Q: The target is a STAS domain-containing protein from Actinokineospora: MAIRPPRRDLIEVGLHRDNAQWTISVLGDVDATSAGVLVEPLTAATGGPAERVVLDLSEVTFFGSHGLCAVVDAHQRAVSRGITLVVVCSRGVSRLLEVTGVAETLRQDAVLTDRAPTC
The starting binder is a nanobody, numbered sequentially along its chain: QVQLQESGGGLVQAGGSLTLSCAVSGLTSSIEAMGWFRQAPGKEREFVAAILISDGSAYYTDSVKGRFTISRDNAKNTVFLQMNSLKPEDTAVYYCAAAKSRLFGRDGDGGGYDYWGQGTQVTVSS

Modelled complex:
Amino acid sequence: MAIRPPRRDLIEVGLHRDNAQWTISVLGDVDATSAGVLVEPLTAATGGPAERVVLDLSEVTFFGSHGLCAVVDAHQRAVSRGITLVVVCSRGVSRLLEVTGVAETLRQDAVLTDRAPTC
Amino acid sequence: QVQLQESGGGLVQAGGSLTLSCAVSGLTSSIEAMGWFRQAPGKEREFVAAILISDGSAYYTDSVKGRFTISRDNAKNTVFLQMNSLKPEDTAVYYCAAAKSRLFGRDGDGGGYDYWGQGTQVTVSS
Repeated sequence: MAIRPPRRDLIEVGLHRDNAQWTISVLGDVDATSAGVLVEPLTAATGGPAERVVLDLSEVTFFGSHGLCAVVDAHQRAVSRGITLVVVCSRGVSRLLEVTGVAETLRQDAVLTDRAPTC
Repeated sequence: QVQLQESGGGLVQAGGSLTLSCAVSGLTSSIEAMGWFRQAPGKEREFVAAILISDGSAYYTDSVKGRFTISRDNAKNTVFLQMNSLKPEDTAVYYCAAAKSRLFGRDGDGGGYDYWGQGTQVTVSS
């Protein structure tokens, strides 16, 4: 299912669902003004019947603190519900997650005890 | 434990094709993705392609889109990289990698990939 992207300029979000897996695909910039478009899809995916959620950020060109918060929040929900969250990163997203230390937490399936400073 | 062994490298003329194979032994259900990386002399290792095990979704660095195809066989013991329209710039040692991590990406140093092969040389002559 394809949704016409909002013209909040340079971000596109797609959702693909099957019985066991939901995939959320993001293109463009994830900043303070655009990160909100991720909240509903991520909440629905991590609160729904799927056992696995793939967050595809491989085509994301900019990824700021608001995107980081969205990923951290989705991870915490997935852990609480026993859902596997897989995050596919672009080079920029990967660097941000590594520099902030969030990458290690996501790899370990641990619930963060402190949020990243920007959350 | 997972072991990865690449094969299929060699010398080819520009415009030619090669298929790289990565034999996977000891593969566990914890592997989330398989990928290919390459390193040219004097350069940093760079991401080439990855395939997500759960649904077969493929990801490519921009310079190879439309020319390279990553795939996995039905037995899921072998990952392939079909390389078409090869250019001298594709000359490198190609490494197969596997990620058990739930976070992986188009990372030049291969962060998130836990297992690595020893590499196979691809040389594209002009």
How does it sit?

A: Every structure and binding effect here is computed, with nothing made or measured. The binder's CDR3 pairs backbone to backbone with the target strand at Val87 and Cys89, while its Leu103 lies between that strand and nearby helices. CDR2 meets target Gln21, Val54 and Asp56, and CDR1's Glu32 forms a salt bridge with target Arg52.

Q: Binder Leu52 touches target Val54, Arg102 pairs with target Asp109, and Gly112 grazes target Arg107. Should I expect Leu52 to Ala, Arg102 to Ser and Gly112 to Arg to change binding?

A: Yes, much for the worse in the prediction. No reliable pose emerges. Lost packing or charge pairing could be responsible, but the substitutions cannot be separated.

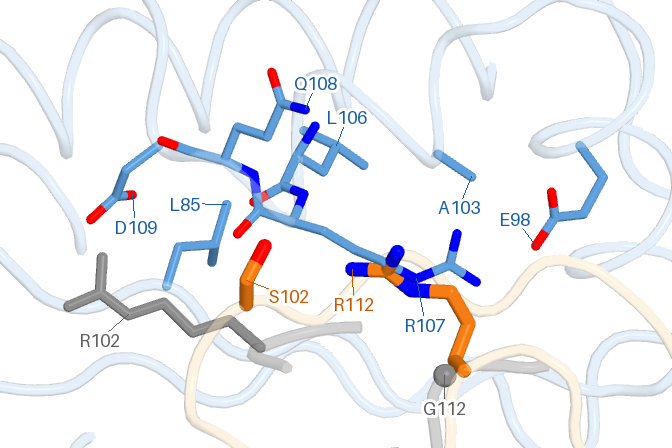
Arg102 to Ser and Gly112 to Arg, overlaid on the earlier pose near target Arg107 and Asp109, with old side chains gray, new ones orange and target residues blue. These views use one predicted model apiece and draw its polar contacts as dashes; only those that persist from model to model count as bonds in the text.

Q: Binder Arg102 and Phe104 lie against target Val86, and Arg106 pairs with target Glu59. Would a mutant with Arg102 to Gly, Phe104 to Leu and Arg106 to Val beat the start?

A: Most likely, yes, by prediction, so it becomes the parent sequence. The backbone pairing survives, and Val106 rests on target Val88. The salt bridges to Asp109 and Glu59 vanish, suggesting they are dispensable, though no single substitution can take credit.

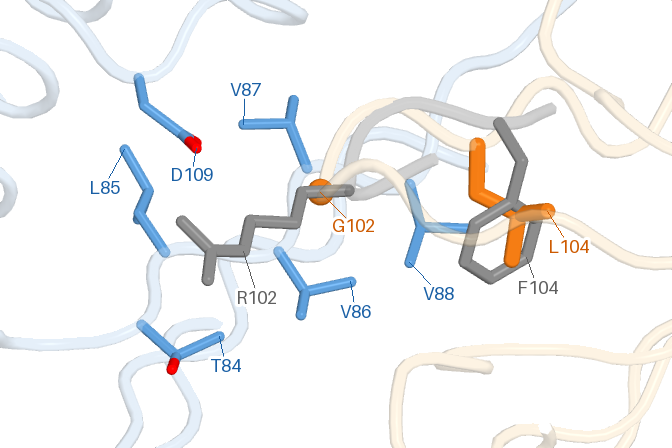
Arg102 to Gly and Phe104 to Leu, beside target Val86, Val88 and Asp109.

Q: Binder Ser101 leans on target Arg107. Is it correct that Ser101 to Gly outperforms the parent sequence?

A: Incorrect; predicted binding is on par, and Ser101 stays. Glycine makes no lasting contact, so the serine probably contributes little.

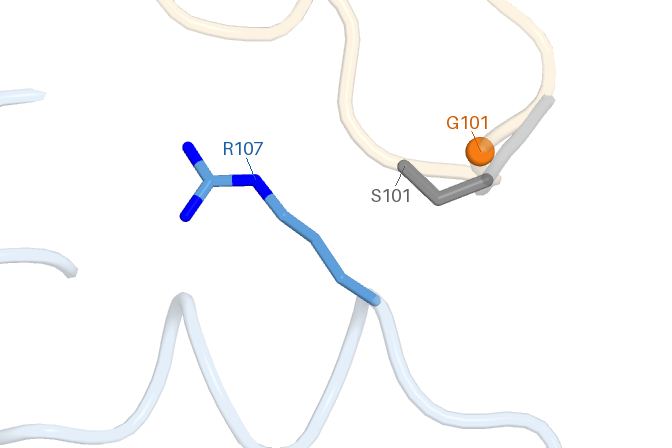
Ser101 to Gly, beside target Arg107.

Q: Binder Leu52 touches target Val54 and Val88, Ser54 hydrogen-bonds to target Gln21, and Leu103 contacts target Leu97 and Leu106. With Leu52 to Gln, Ser54 to Ala and Leu103 to Phe, does the binder hold differently?

A: Yes, it is predicted to lose hold. Phe103 keeps much of leucine's packing, but Gln52 trades the valines for a hydrogen bond to target Arg52, and Ala54 cannot bond to Gln21. The cost may lie in CDR2.

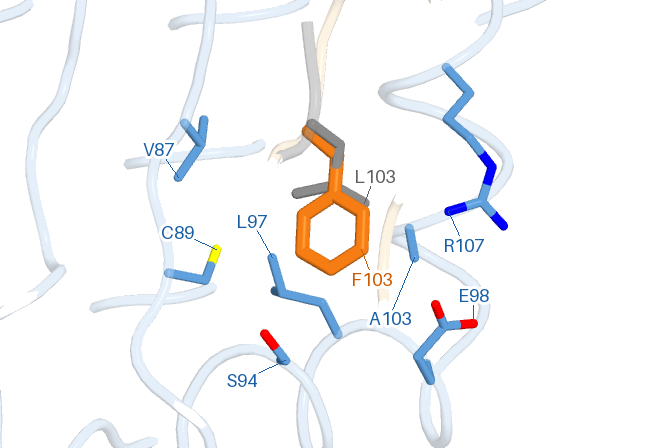
Leu103 to Phe, among target Val87, Cys89 and Leu97.

Q: Binder Leu104 pairs with the target strand, and Gly105 brushes target Cys89. Could Ser54 to Gly, Leu104 to Ser and Gly105 to Gln cost some grip?

A: Yes, the modelled grip loosens greatly, leaving no dependable pose. Serine may support the strand pairing poorly, though either other substitution could be responsible.

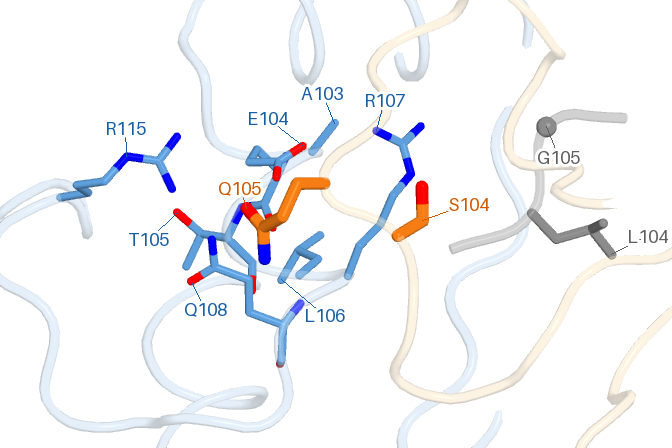
Leu104 to Ser and Gly105 to Gln, overlaid on the earlier pose, with target Leu106 and Arg107.

Q: Binder Tyr59 hydrogen-bonds to target Asp56 and covers Ser58 and Val88. Summarise the consequence of Tyr59 to Asn.

A: Sharply reduced predicted binding, with no trustworthy pose. Asparagine probably lacks the reach and broad face needed to span that patch.

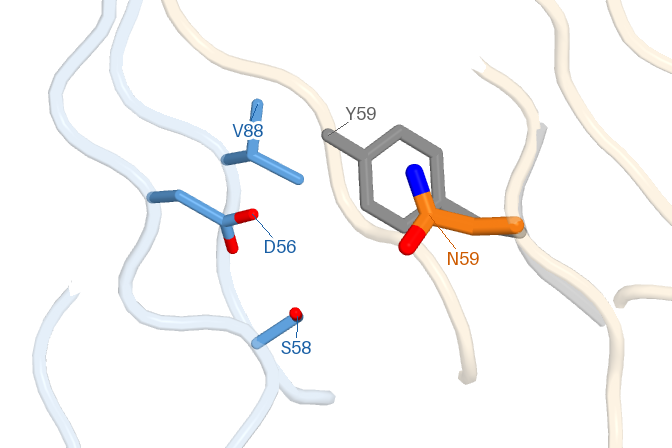
Tyr59 to Asn, beside target Asp56, Ser58 and Val88.

Q: Binder Leu52 meets the target's valines, Leu104 its strand backbone, and Asp107 its Arg91. Should I expect Leu52 to Phe, Leu104 to Asp and Asp107 to Gly to leave binding intact?

A: No, the prediction is far worse, and the pose is uncertain. A charge beside the hydrophobic strand or crowding at position 52 might explain it.

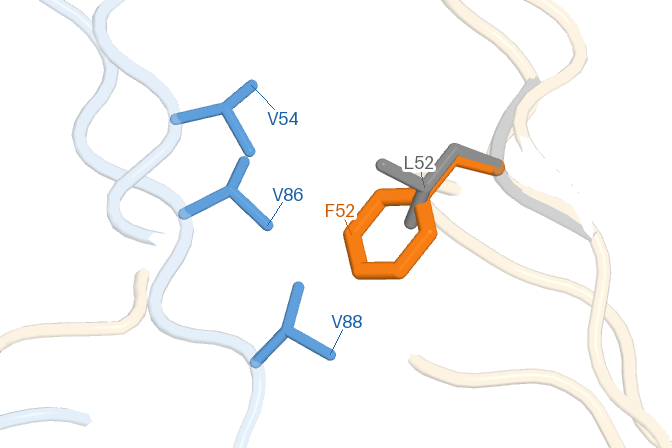
Leu52 to Phe, overlaid on the earlier pose near target Val54, Val86 and Val88.

Q: Binder Leu103 sits among target Val87, Leu97, Ala103, Leu106 and Arg107. Would Leu103 to Tyr beat the parent sequence?

A: Most likely, by a wide predicted margin, and it is carried forward. The ring contacts target Val87, Cys89, Leu97 and Ala103, and the tyrosine hydrogen-bonds to Glu98. Binder Gly102 also gains a backbone bond to target Leu85, and Asp114 a salt bridge to target Arg107. This hydrophobic pocket with a polar rim seems to suit a ring that can donate a hydrogen bond.

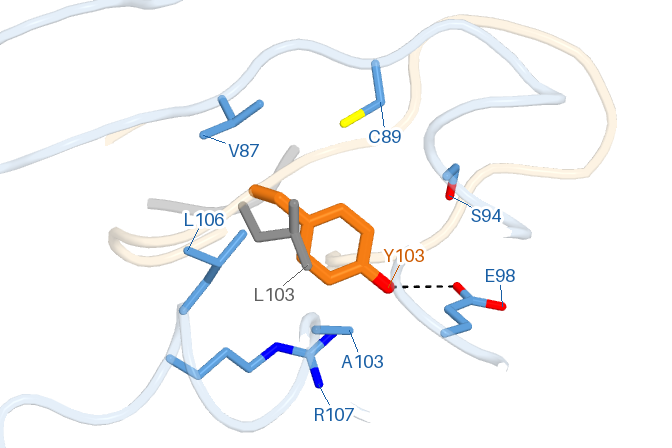
Leu103 to Tyr, among target Val87, Cys89 and Glu98.

Q: Binder Gly102 bonds through its backbone to target Leu85 and Val87. Is it correct that Gly102 to Thr outperforms the parent sequence?

A: Incorrect; it is predicted to underperform. Threonine hydrogen-bonds to the backbone of target Leu85 and Leu106, but the backbone pairing with Leu85 goes, and Tyr103 leaves Val87. Branching close to the backbone may nudge the loop out of place.

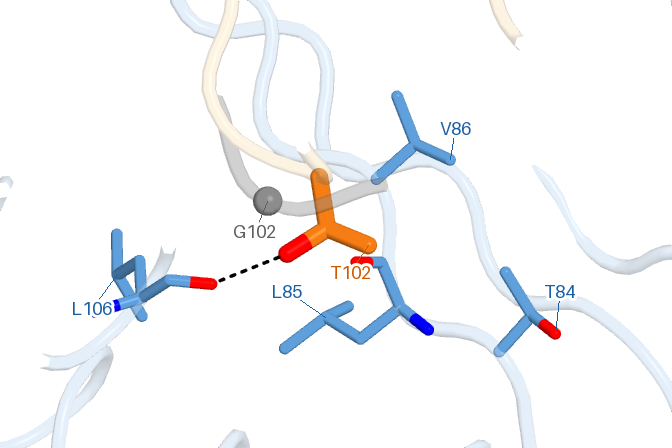
Gly102 to Thr, beside target Leu85 and Leu106.

Q: Binder Tyr103 fills the pocket, Leu104 follows the strand, and Val106 touches target Ser58 and Val88. With Tyr103 to Trp, Leu104 to Phe and Val106 to Lys, does the binder hold differently?

A: Not really; predicted binding is about the same, so the parent sequence stays. Trp103 hydrogen-bonds to target Ala103's backbone, Phe104 covers target Val86 and Val88, and Lys106 swaps its packing for a salt bridge to target Glu59. Gains and losses may cancel.

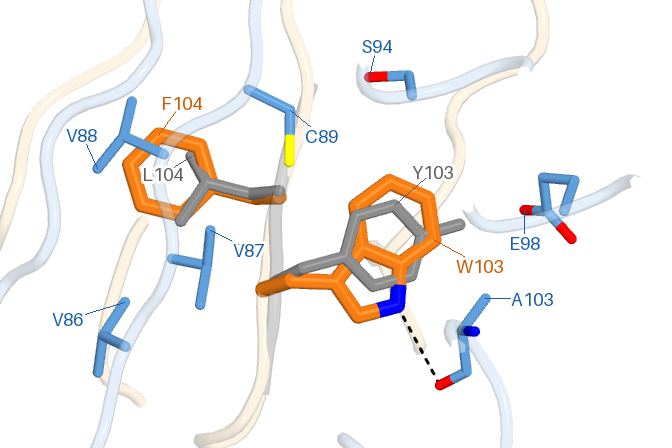
Tyr103 to Trp and Leu104 to Phe, near target Val86, Val88 and Ala103.

Q: Binder Leu52 rests on target Val54 and Val88, Gly108 skims target Arg91, and Asp109 has no steady partner. Could Leu52 to Ile, Gly108 to Ala and Asp109 to Thr cost some grip?

A: Yes, the predicted grip loosens greatly. Thr109 hydrogen-bonds to target Ser94, but Ile52 loses Val54, and binder Asp114 loses its salt bridge. Leucine's shape may matter, though it is not isolated here.

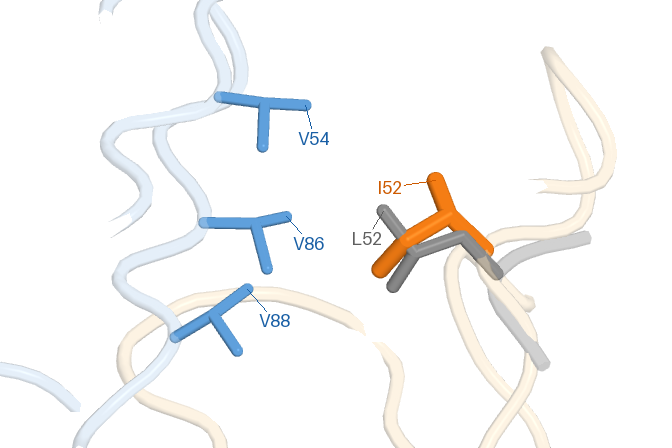
Leu52 to Ile, near target Val54, Val86 and Val88.

Q: Binder Tyr103 occupies the pocket and bonds to target Glu98. Summarise the consequence of Tyr103 to Arg.

A: Greatly reduced binding in the model. The pose shifts, and arginine finds no stable contact. Despite the nearby glutamate, the pocket is probably too hydrophobic for a charge.

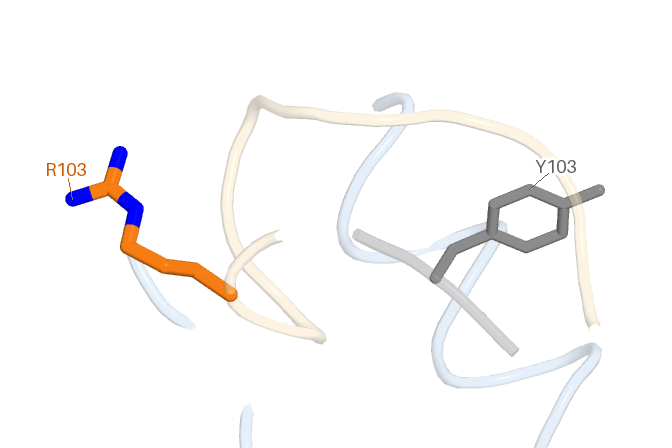
Tyr103 to Arg, with the old binder overlaid on the new pose.

Q: Binder Tyr103 reaches target Leu97, while Leu104 and Val106 line the strand. Should I expect Tyr103 to Val, Leu104 to Phe and Val106 to Lys to change binding?

A: Yes, predicted binding is far worse. Val103 touches only target Leu106 and Arg107. The otherwise identical Trp103 mutant matched the parent sequence, so the loss traces to valine, probably too short to fill the pocket.

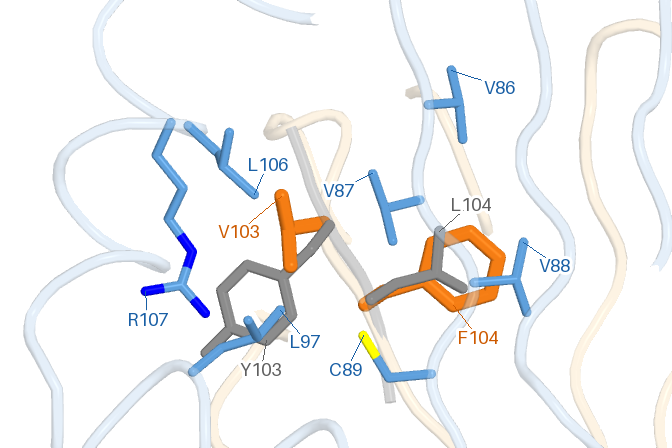
Tyr103 to Val and Leu104 to Phe, near target Val88, Leu106 and Arg107.

Q: Binder Gly105 makes glancing contact with target Cys89 and Ser94. Would Gly105 to Met beat the parent sequence?

A: Probably not; it falls short in the prediction. Methionine settles against Ser94, but binder Gly102 loses its bond to target Leu85. A side chain here may distort the loop.

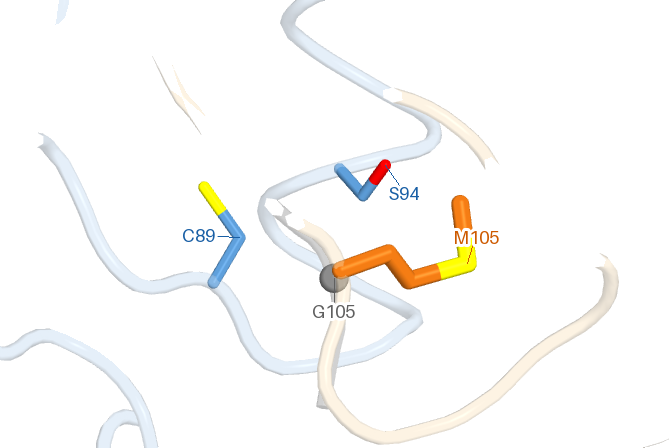
Gly105 to Met, beside target Cys89 and Ser94.

Q: Binder Gly102 and Leu104 pair with the target strand, flanking Tyr103 in the pocket. Is it correct that Gly102 to Lys, Tyr103 to Trp and Leu104 to Phe outperform the parent sequence?

A: Correct, as predicted, and all are kept. Lys102 lies against target Thr84 and Leu106, Trp103 spreads through the pocket and bonds to Ala103's backbone, and Phe104 covers Val86 and Val88. The same aromatic pair only drew level alongside Gly102 and Lys106, so having Lys102, keeping Val106, or both probably helps.

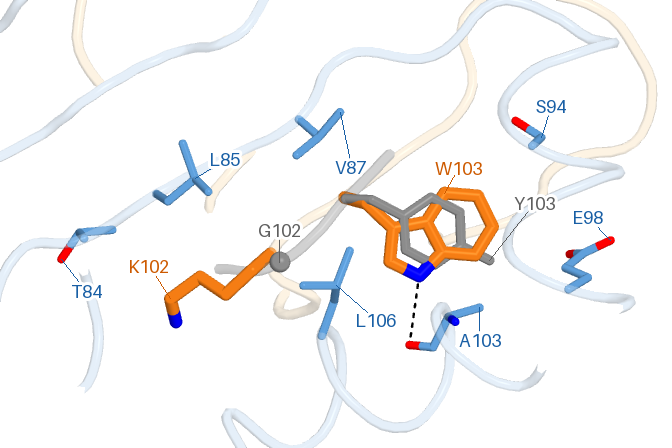
Gly102 to Lys and Tyr103 to Trp, among target Thr84, Ala103 and Leu106.

Q: Which design is best overall?

A: That last mutant, predicted to bind far better than the start, carries Arg102 to Lys, Leu103 to Trp and Arg106 to Val: QVQLQESGGGLVQAGGSLTLSCAVSGLTSSIEAMGWFRQAPGKEREFVAAILISDGSAYYTDSVKGRFTISRDNAKNTVFLQMNSLKPEDTAVYYCAAAKSKWFGVDGDGGGYDYWGQGTQVTVSS

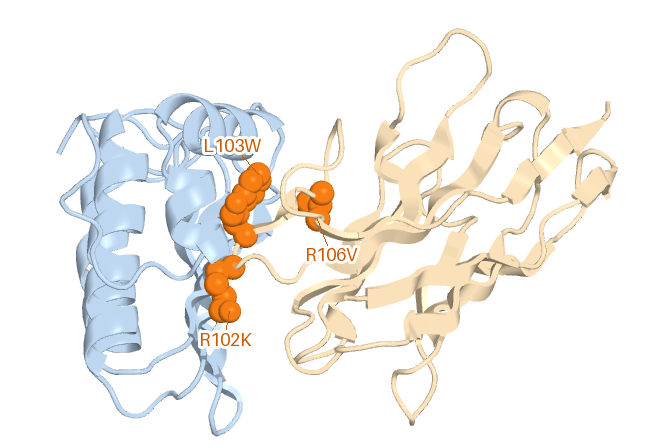
The final complex, target pale blue and binder pale orange, with side chains that differ from the start as orange spheres.

Q: What does this target want from a binder?

A: The predictions favor CDR3 backbone pairing with target Val87 and Cys89, and a large, hydrogen-bonding aromatic, Tyr or Trp, at binder position 103. They favor keeping Tyr59 over target Asp56 and Val88, and Gly105 in the loop. Evidence from combined substitutions supports Lys or Gly at 102, Phe or Leu at 104, Val at 106, and retaining Leu52 and Ser54. They disfavor Arg or Val at 103, Thr at 102, Asn at 59, Met at 105 and, less certainly, small polar or acidic residues at 104.